# Reshaping a nanobody against holo-[acyl-carrier-protein] synthase

The target is holo-[acyl-carrier-protein] synthase from Mycoplasma genitalium.

Target sequence: MVVGIGIDVVQLKRFLTLVETSDCFAKRLLTSNELNSYWKLNNNQRANFLAVHWTLKEAIYKATSHIKPLFTKLEIYKLNNQYRCEFIQNINLLLSVSYTNCHVSAICLAQQNG

Starting nanobody, numbered sequentially rather than by an antibody scheme: QVQLQESGGGLVQPGGSLRLSCAASGFTVRDYEMSWVRQAPGEGREWVSGIRPGDGTTDYADSVKGRFTIARDNVKNTLYLLMDSLKSDDTAVYYCAKVIIDSPGGPLDVDVSWGQGTQVTVSS

Co-folded model of the target and the binder:
């Protein structure tokens, strides 16, 4: 049963400015595991990483707004070339991301099992 | 009007030390995220260190961790960067930045106010 849907779109260029001027955004957005991966990246890769994770977590937040999940507790990972996030309370999240050269978009469909 | 004025740069030998200052006006330094950002010739900007509003939690890029210290003087409304064990790789223009980032749940917005920069040159 679908219990929520969320969509978000961001401009990639804003994230290069963030990477160049602040570590606080990354720390407020990413889990510990995601931060470990993030620090291994160069500035352009970090900007893309933040854009994807922000857009996904915003879509998740919008799809699950009655729960108001903390972004630092939402671990995004890839399995079989699909973005995934384990969620609480018997809810499955279906995630998809699309790109242009200027934007990242993400969608989240929240489904309740049973 | 927000203004940031960096000073304290100069020429120094490898292994030397410098203290950079950023005098702020038009806002209270304690209330905002403040950062030091550097740009070497022909390179992009590199975040060096930051200090959070309020509690003053600090952090550093791996390239400077253990050698640089960010500090804030709320009485003088001034941000500092204490640089020790300087290397030639640290040669750059250093900028003070006031950073405003909107929280989750709303449109992402990033607003940065910059100083004019101060040159640090590390050469033997």
């Amino acid at each position: 049963m679908v219990v929520g849907i969320g969509i978000d779109v961001v401009q990639l260029k804003r994230f290069l400015t963030l990477v160049e001027t602040s570590d606080c955004f990354a720390k407020r957005l990413l889990t510990s595991n995601e931060l470990n991966s993030y620090w291994k990246l160069n500035n352009n890769q970090r900007a893309n990483f933040l854009a994807v994770h922000w857009t996904l977590k915003e879509a998740i937040y919008k799809a699950t707004s009655h729960i108001k999940p903390l972004f630092t507790k939402l671990e995004i990972y890839k399995l079989n070339n699909q973005y995934r996030c384990e969620f609480i309370q018997n809810i499955n999240l279906l995630l998809s991301v699309s790109y242009t050269n200027c934007h990242v978009s993400a969608i989240c469909l929240a489904q309740q099992n049973g | 009007q927000v203004q940031l004025q960096e000073s304290g740069g100069g020429l120094v030998q490898p292994g030397g030390s410098l203290r950079l200052s950023c005098a702020a006006s038009g806002f209270t330094v304690r209330d905002y995220e403040m950062s030091w950002v550097r740009q070497a010739p022909g390179e992009g900007r590199e975040w060096v260190s930051g200090i959070r509003p309020g509690d003053g939690t600090t952090d550093y890029a791996d390239s400077v961790k253990g050698r640089f210290t960010i500090a804030r003087d709320n009485v003088k409304n001034t941000l500092y960067l204490l640089m020790d064990s300087l290397k030639s790789d640290d040669t750059a223009v250093y900028y003070c930045a006031k950073v405003i980032i909107d929280s989750p749940g709303g449109p992402l917005d990033v607003d940065v106010s910059w100083g004019q920069g101060t040159q640090v040159t590390v050469s033997s």

Nothing here is measured experimentally; all structures and binding effects are computational predictions.

## Around target Thr21 and Phe25

Q: Binder Ser35 hydrogen-bonds to the backbone of target Thr21, while binder Asp59 forms a salt bridge with Lys27, close to Asp23. What do S35H and D59E do?

A: Predicted affinity falls sharply, and no reliable pose emerges. Histidine may be too large for serine's place, though the longer acid could also contribute.

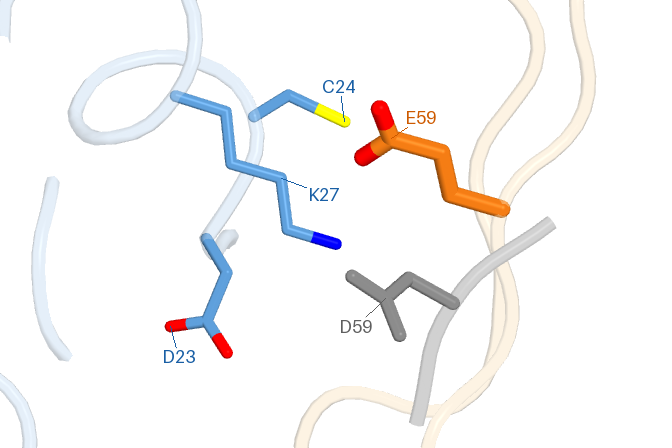
D59E beside target Asp23, Cys24 and Lys27, with the old side chain gray, the new one orange and target residues blue. Each close-up shows one of several predicted models, with close polar atoms joined by dashes; the text follows the consensus of the predictions, so the two can differ.

Q: In the binder's CDR3 loop, Ile101 rests against target Leu18 and Phe25. How does I101F fare?

A: Predicted affinity is essentially unchanged, so isoleucine stays. The ring also reaches target Cys24 and Arg28, and binder Gly106 gains a backbone hydrogen bond to Glu58. Extra contacts need not make a better design.

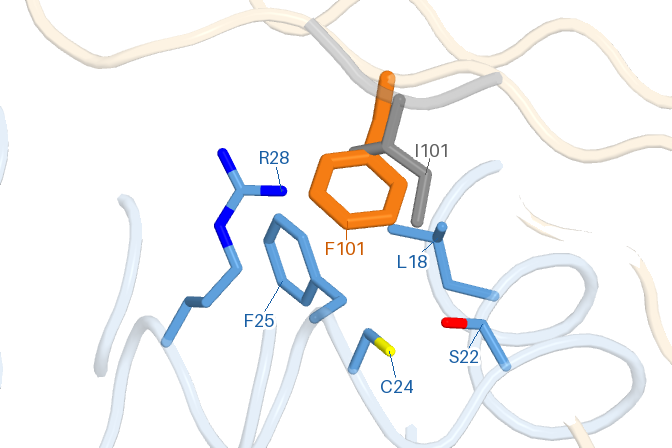
I101F among target Leu18, Cys24, Phe25 and Arg28.

Q: What if S35L replaces the serine bonded to target Thr21, while P104F replaces a CDR3 proline with no lasting target contact?

A: The variant is a far poorer predicted binder, with no dependable pose. Leucine's side chain cannot make serine's hydrogen bond, a plausible cause, although P104F is not tested separately.

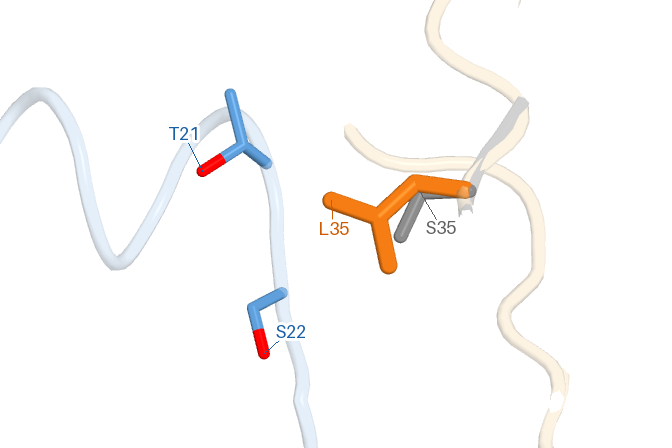
S35L, overlaid on the earlier pose, near target Thr21 and Ser22.

## The CDR loops and target Ser22 to Cys24

Q: Neither binder Arg30, in CDR1, nor Pro104 touches the target consistently. What comes of R30E with P104R?

A: Predicted affinity rises, and this becomes the working design. Neither new residue finds a steady partner, so contacts do not explain the gain.

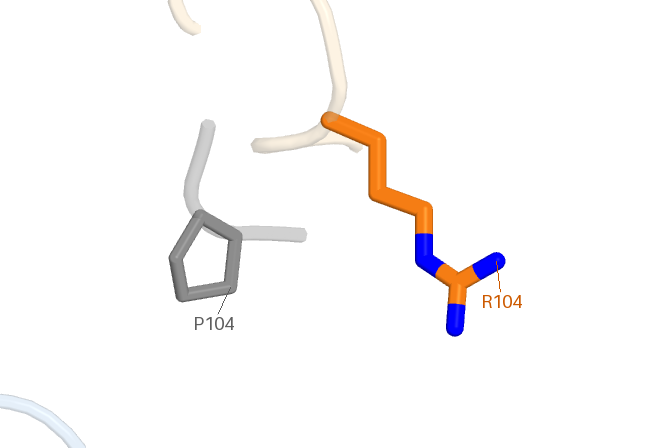
P104R, with the old binder overlaid on the new pose and no target residue close enough to draw.

Q: Binder Glu33 hydrogen-bonds to target Ser22 and, like Arg52 in CDR2, touches Cys24. Binder Ser103 now lies against Trp54. What about E33Y, R52Y and S103A?

A: The combination is computed to be favorable and is carried forward. Tyr33 sits against Ser22 and Cys24 and hydrogen-bonds to the backbone and side chain of Asp23. Tyr52 also bonds to Asp23 and touches Cys24, while Ala103 stays against Trp54. Tyrosine probably suits this patch by pairing a broad ring with a hydrogen-bond donor.

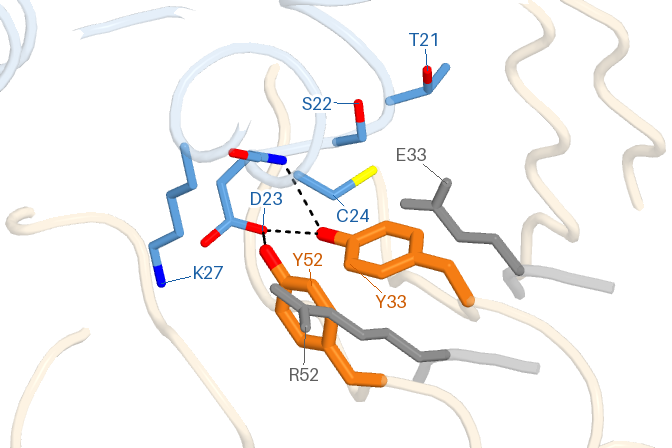
E33Y and R52Y around target Ser22, Asp23 and Cys24.

Q: Binder Ser35, Ala103 and Val110 meet target Thr21, Trp54 and Leu18, respectively. How do S35N, A103M and V110L affect the design?

A: The predicted effect is strongly negative, and the binder cannot be placed reliably. Every replacement is larger, so crowding is possible at any of these sites.

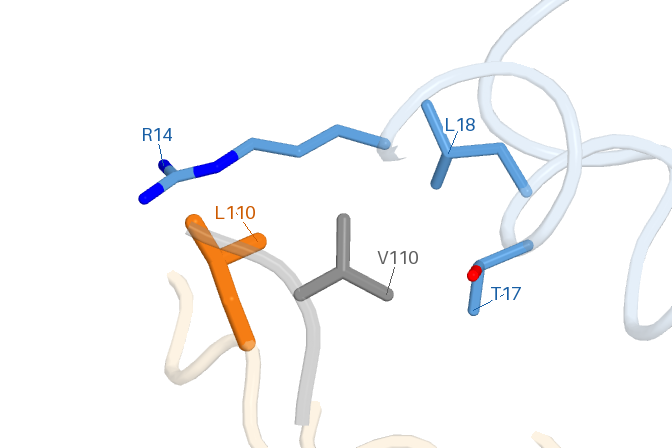
V110L, overlaid on the earlier pose, near target Arg14, Thr17 and Leu18.

Q: Binder Tyr52 bonds to target Asp23 and touches Cys24. What happens when Y52R alone restores arginine?

A: Predicted affinity falls. Arginine gives up those contacts and sits near the similarly charged target Lys27, while binder Tyr33 loses its bond to the Asp23 backbone. Repulsion and lost hydrogen bonding probably both matter.

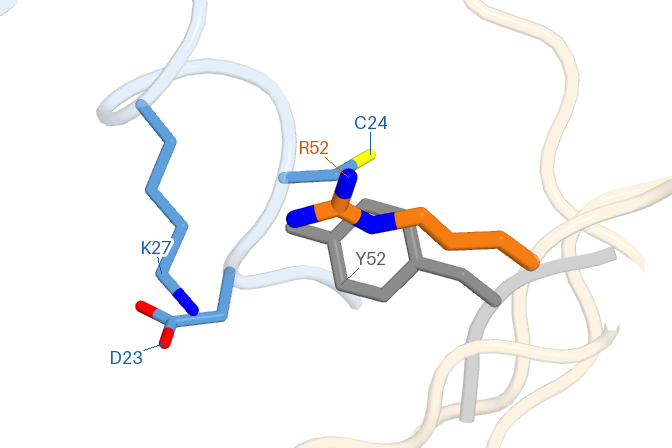
Y52R beside target Asp23, Cys24 and Lys27.

Q: Y52L changes that same tyrosine, and D59K changes the aspartate paired with target Lys27. What is the result?

A: This pair is computed to be highly unfavorable, leaving no trustworthy pose. Leucine lacks the hydroxyl that bonds to Asp23, and lysine cannot form a salt bridge with Lys27. Losing both interactions together may be too much.

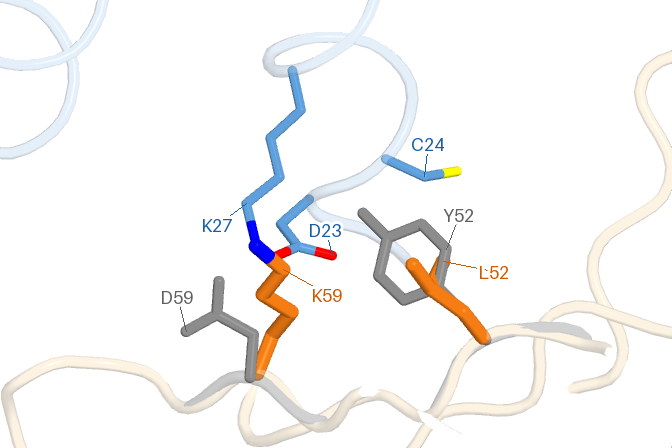
Y52L and D59K, overlaid on the earlier pose, near target Asp23, Cys24 and Lys27.

## Along target Arg14 to Lys27

Q: Binder Tyr33 covers target Ser22 to Cys24, and Ser35 bonds to Thr21. Binder Leu108 nestles against Phe15 and Phe25, its backbone bonded to Arg14. What follows from Y33W, S35Y and L108P?

A: Predicted affinity falls steeply, with no convincing pose. The larger rings may crowd the interface, while proline restricts the backbone and removes much of leucine's hydrophobic reach. These effects cannot be separated here.

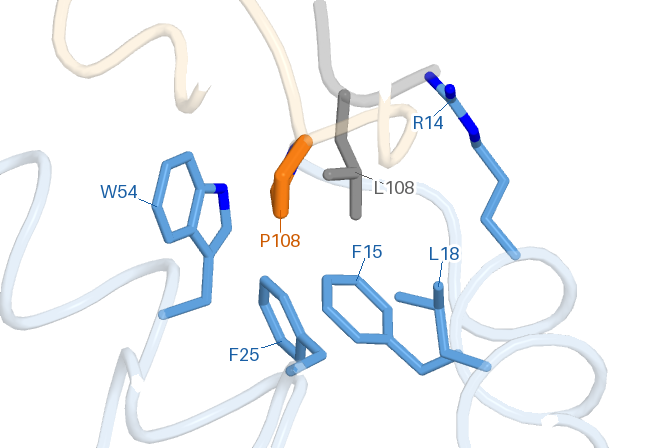
L108P among target Arg14, Phe15, Leu18, Phe25 and Trp54.

Q: How does S35Y fare with D59N instead, altering the binder's links to target Thr21 and Lys27?

A: It is again a much poorer predicted binder whose placement is uncertain. Neutral asparagine forfeits the salt bridge, and tyrosine may not fit where serine approaches the target backbone.

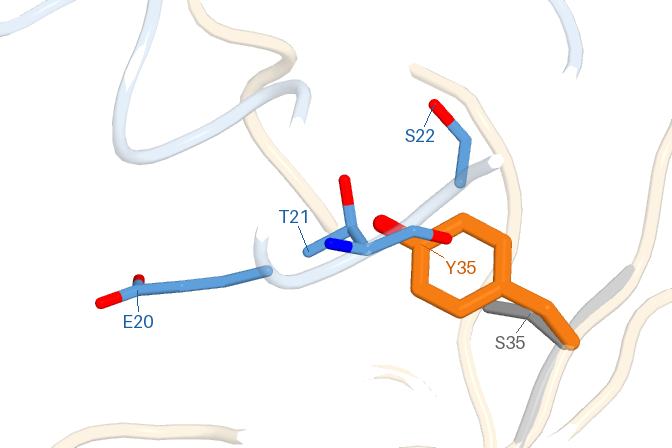
S35Y, overlaid on the earlier pose, near target Glu20, Thr21 and Ser22.

Q: Binder Tyr52 contacts target Asp23 and Cys24, Asp59 pairs with Lys27, and Val110 touches Leu18. What do Y52M, D59E and V110L bring?

A: Their predicted effect is heavily negative, and no clear pose results. Methionine drops tyrosine's hydroxyl, while the other substitutions lengthen side chains that may already fit closely. Keeping Ser35 is evidently not sufficient.

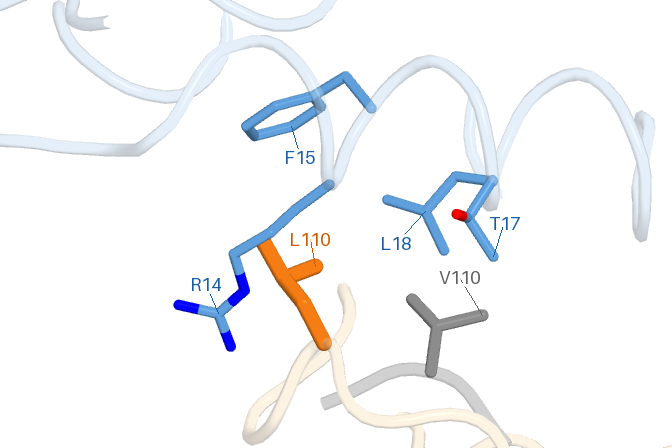
V110L beside target Arg14, Phe15, Thr17 and Leu18.

Q: Binder Tyr33 and Tyr52 bond to target Asp23, and Ser35 to Thr21. What happens with Y33F, S35R and Y52D?

A: The set is computed to be very unfavorable and yields no reliable complex. Both tyrosine hydroxyls disappear, an acid is introduced near Asp23, and a long side chain replaces serine. Any of these could contribute.

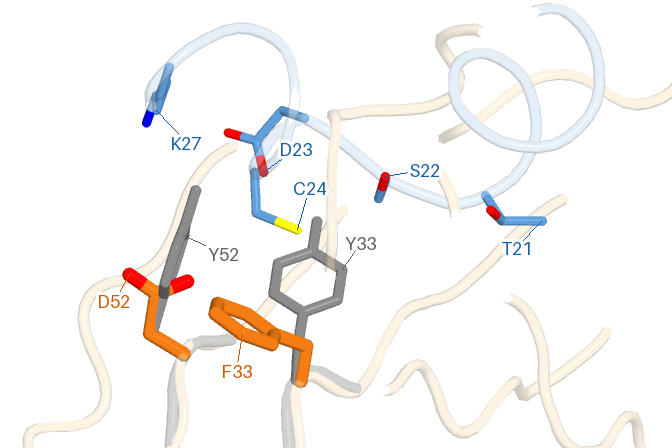
Y33F and Y52D, overlaid on the earlier pose, near target Ser22, Asp23 and Cys24.

Q: Binder Tyr33 lies against target Ser22 and Cys24 while bonding to Asp23. What does Y33E do by itself?

A: Predicted affinity falls. Glutamate makes only its original hydrogen bond to Ser22. This isolates a benefit of Tyr33, probably from its ring packing and its bonds to Asp23.

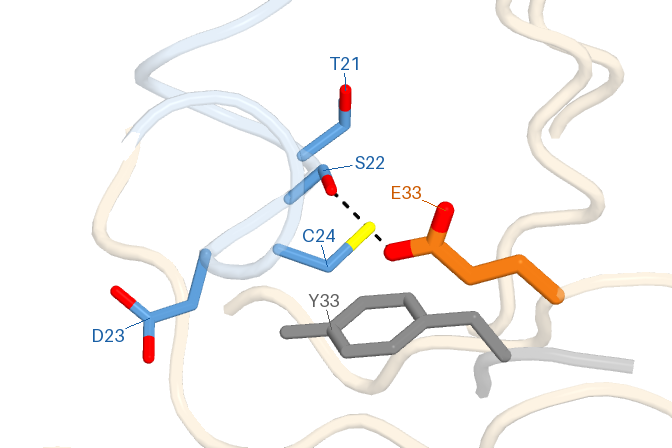
Y33E beside target Ser22, Asp23 and Cys24.

## The middle of CDR3 and the charges facing CDR2

Q: Binder Gly105 has no persistent contact with the target. How does G105S turn out?

A: The variant is a better predicted binder and becomes the working design. Serine has no steady contact either, leaving the gain unexplained, though it might limit the loop's flexibility.

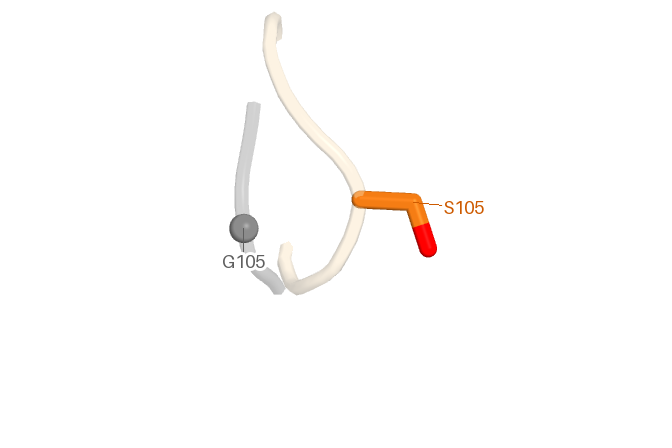
G105S, with no target residue close enough to draw.

Q: Binder Tyr52 engages target Asp23 and Cys24, while Pro107 only grazes Arg14. What is the effect of Y52E with P107G?

A: The predicted effect is positive, and both substitutions are kept. Glu52 forms a salt bridge with target Arg28 despite lying near the negative Asp23, and Gly107 brushes Trp54. The new charge pair may outweigh the lost tyrosine contacts, or glycine may let CDR3 settle differently. Neither substitution is tested alone.

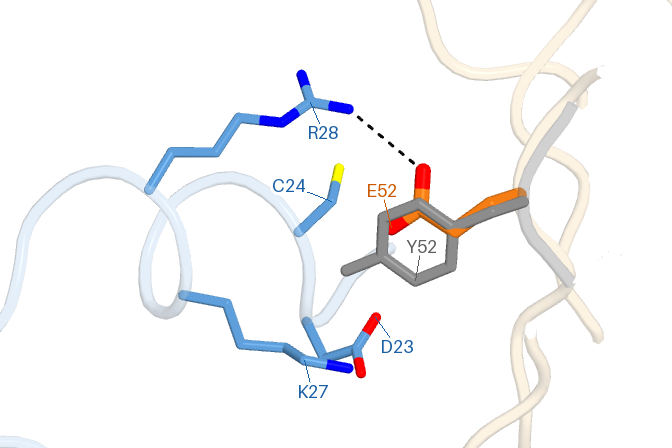
Y52E among target Asp23, Cys24, Lys27 and Arg28.

Q: Binder Asp59 pairs with target Lys27, Ser105 now skims Glu58 and Lys62, and Asp109 lightly meets Arg14. What about D59Y, S105H and D109I?

A: Predicted affinity falls a long way. His105 bonds to target Glu58 and touches Tyr61 and Phe71, and binder Val110 gains contact with Arg14 and Thr17. However, Tyr59 only brushes Asp23 and Lys27, and Ile109 has no steady partner. Binder Tyr33 also loses its bond to the Asp23 backbone, and Val99 leaves Thr21. The new CDR3 contacts may come at the expense of the central interface.

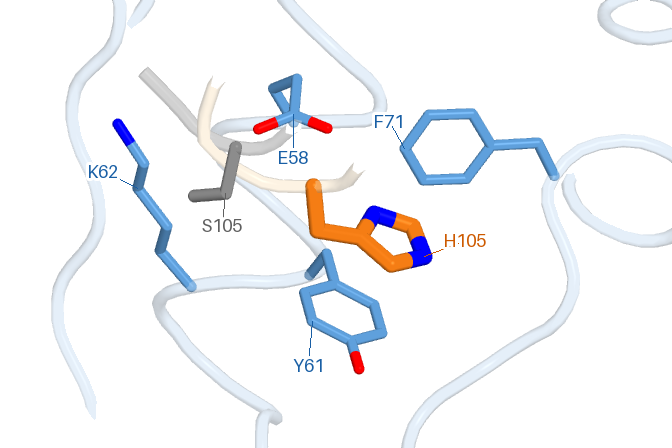
S105H among target Glu58, Tyr61, Lys62 and Phe71.

Q: Binder Asp59 sits near both its partner, target Lys27, and the like-charged Asp23. What if D59R reverses its charge?

A: Predicted affinity holds about level, so the working design keeps aspartate. Arg59 forms a salt bridge with Asp23 but lies near the positive Lys27, and binder Val37 gains contact with Glu20. Attraction and repulsion appear to trade places.

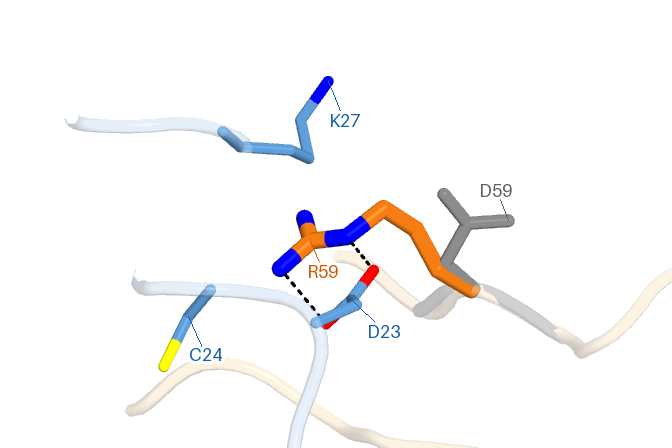
D59R beside target Asp23, Cys24 and Lys27.

## The whole interface

The best design carries R30E, E33Y, R52E, S103A, P104R, G105S and P107G. It is a far better predicted binder than the starting nanobody, and its interface is modelled with confidence.

Final sequence: QVQLQESGGGLVQPGGSLRLSCAASGFTVEDYYMSWVRQAPGEGREWVSGIEPGDGTTDYADSVKGRFTIARDNVKNTLYLLMDSLKSDDTAVYYCAKVIIDARSGGLDVDVSWGQGTQVTVSS

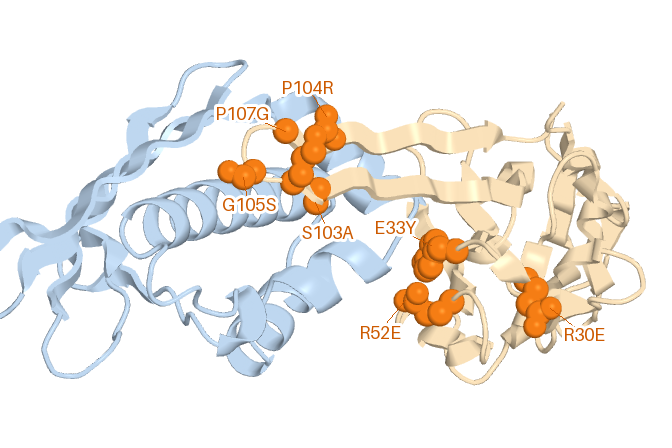
The final complex, with the target pale blue, the binder pale orange and side chains that differ from the start as orange spheres.

The predictions favor a close fit around target Thr21. Binder Ser35 bonds to its backbone, and the hydrophobic Val37, Trp47, Val99, Val112 and Trp114 gather around it, with framework Arg45 and Trp47 also engaging Glu20. In CDR3, the final model uses nonpolar side chains at 101, 103, 108 and 110 to cover target Phe15, Leu18, Phe25 and Trp54. Enlarging Ile101 to phenylalanine brings no clear gain.

Around target Asp23, the predictions favor tyrosine at binder position 33. At 52 they prefer tyrosine to arginine, and glutamate reaching Arg28 does better still when accompanied by Gly107. Position 59 accepts aspartate or arginine, each finding an opposite charge.

They argue against enlarging Ser35: every variant that does so loses a reliable pose, although each also carries other substitutions. They likewise discourage adding peripheral CDR3 contacts at the cost of those around target Thr21, Asp23 and Lys27.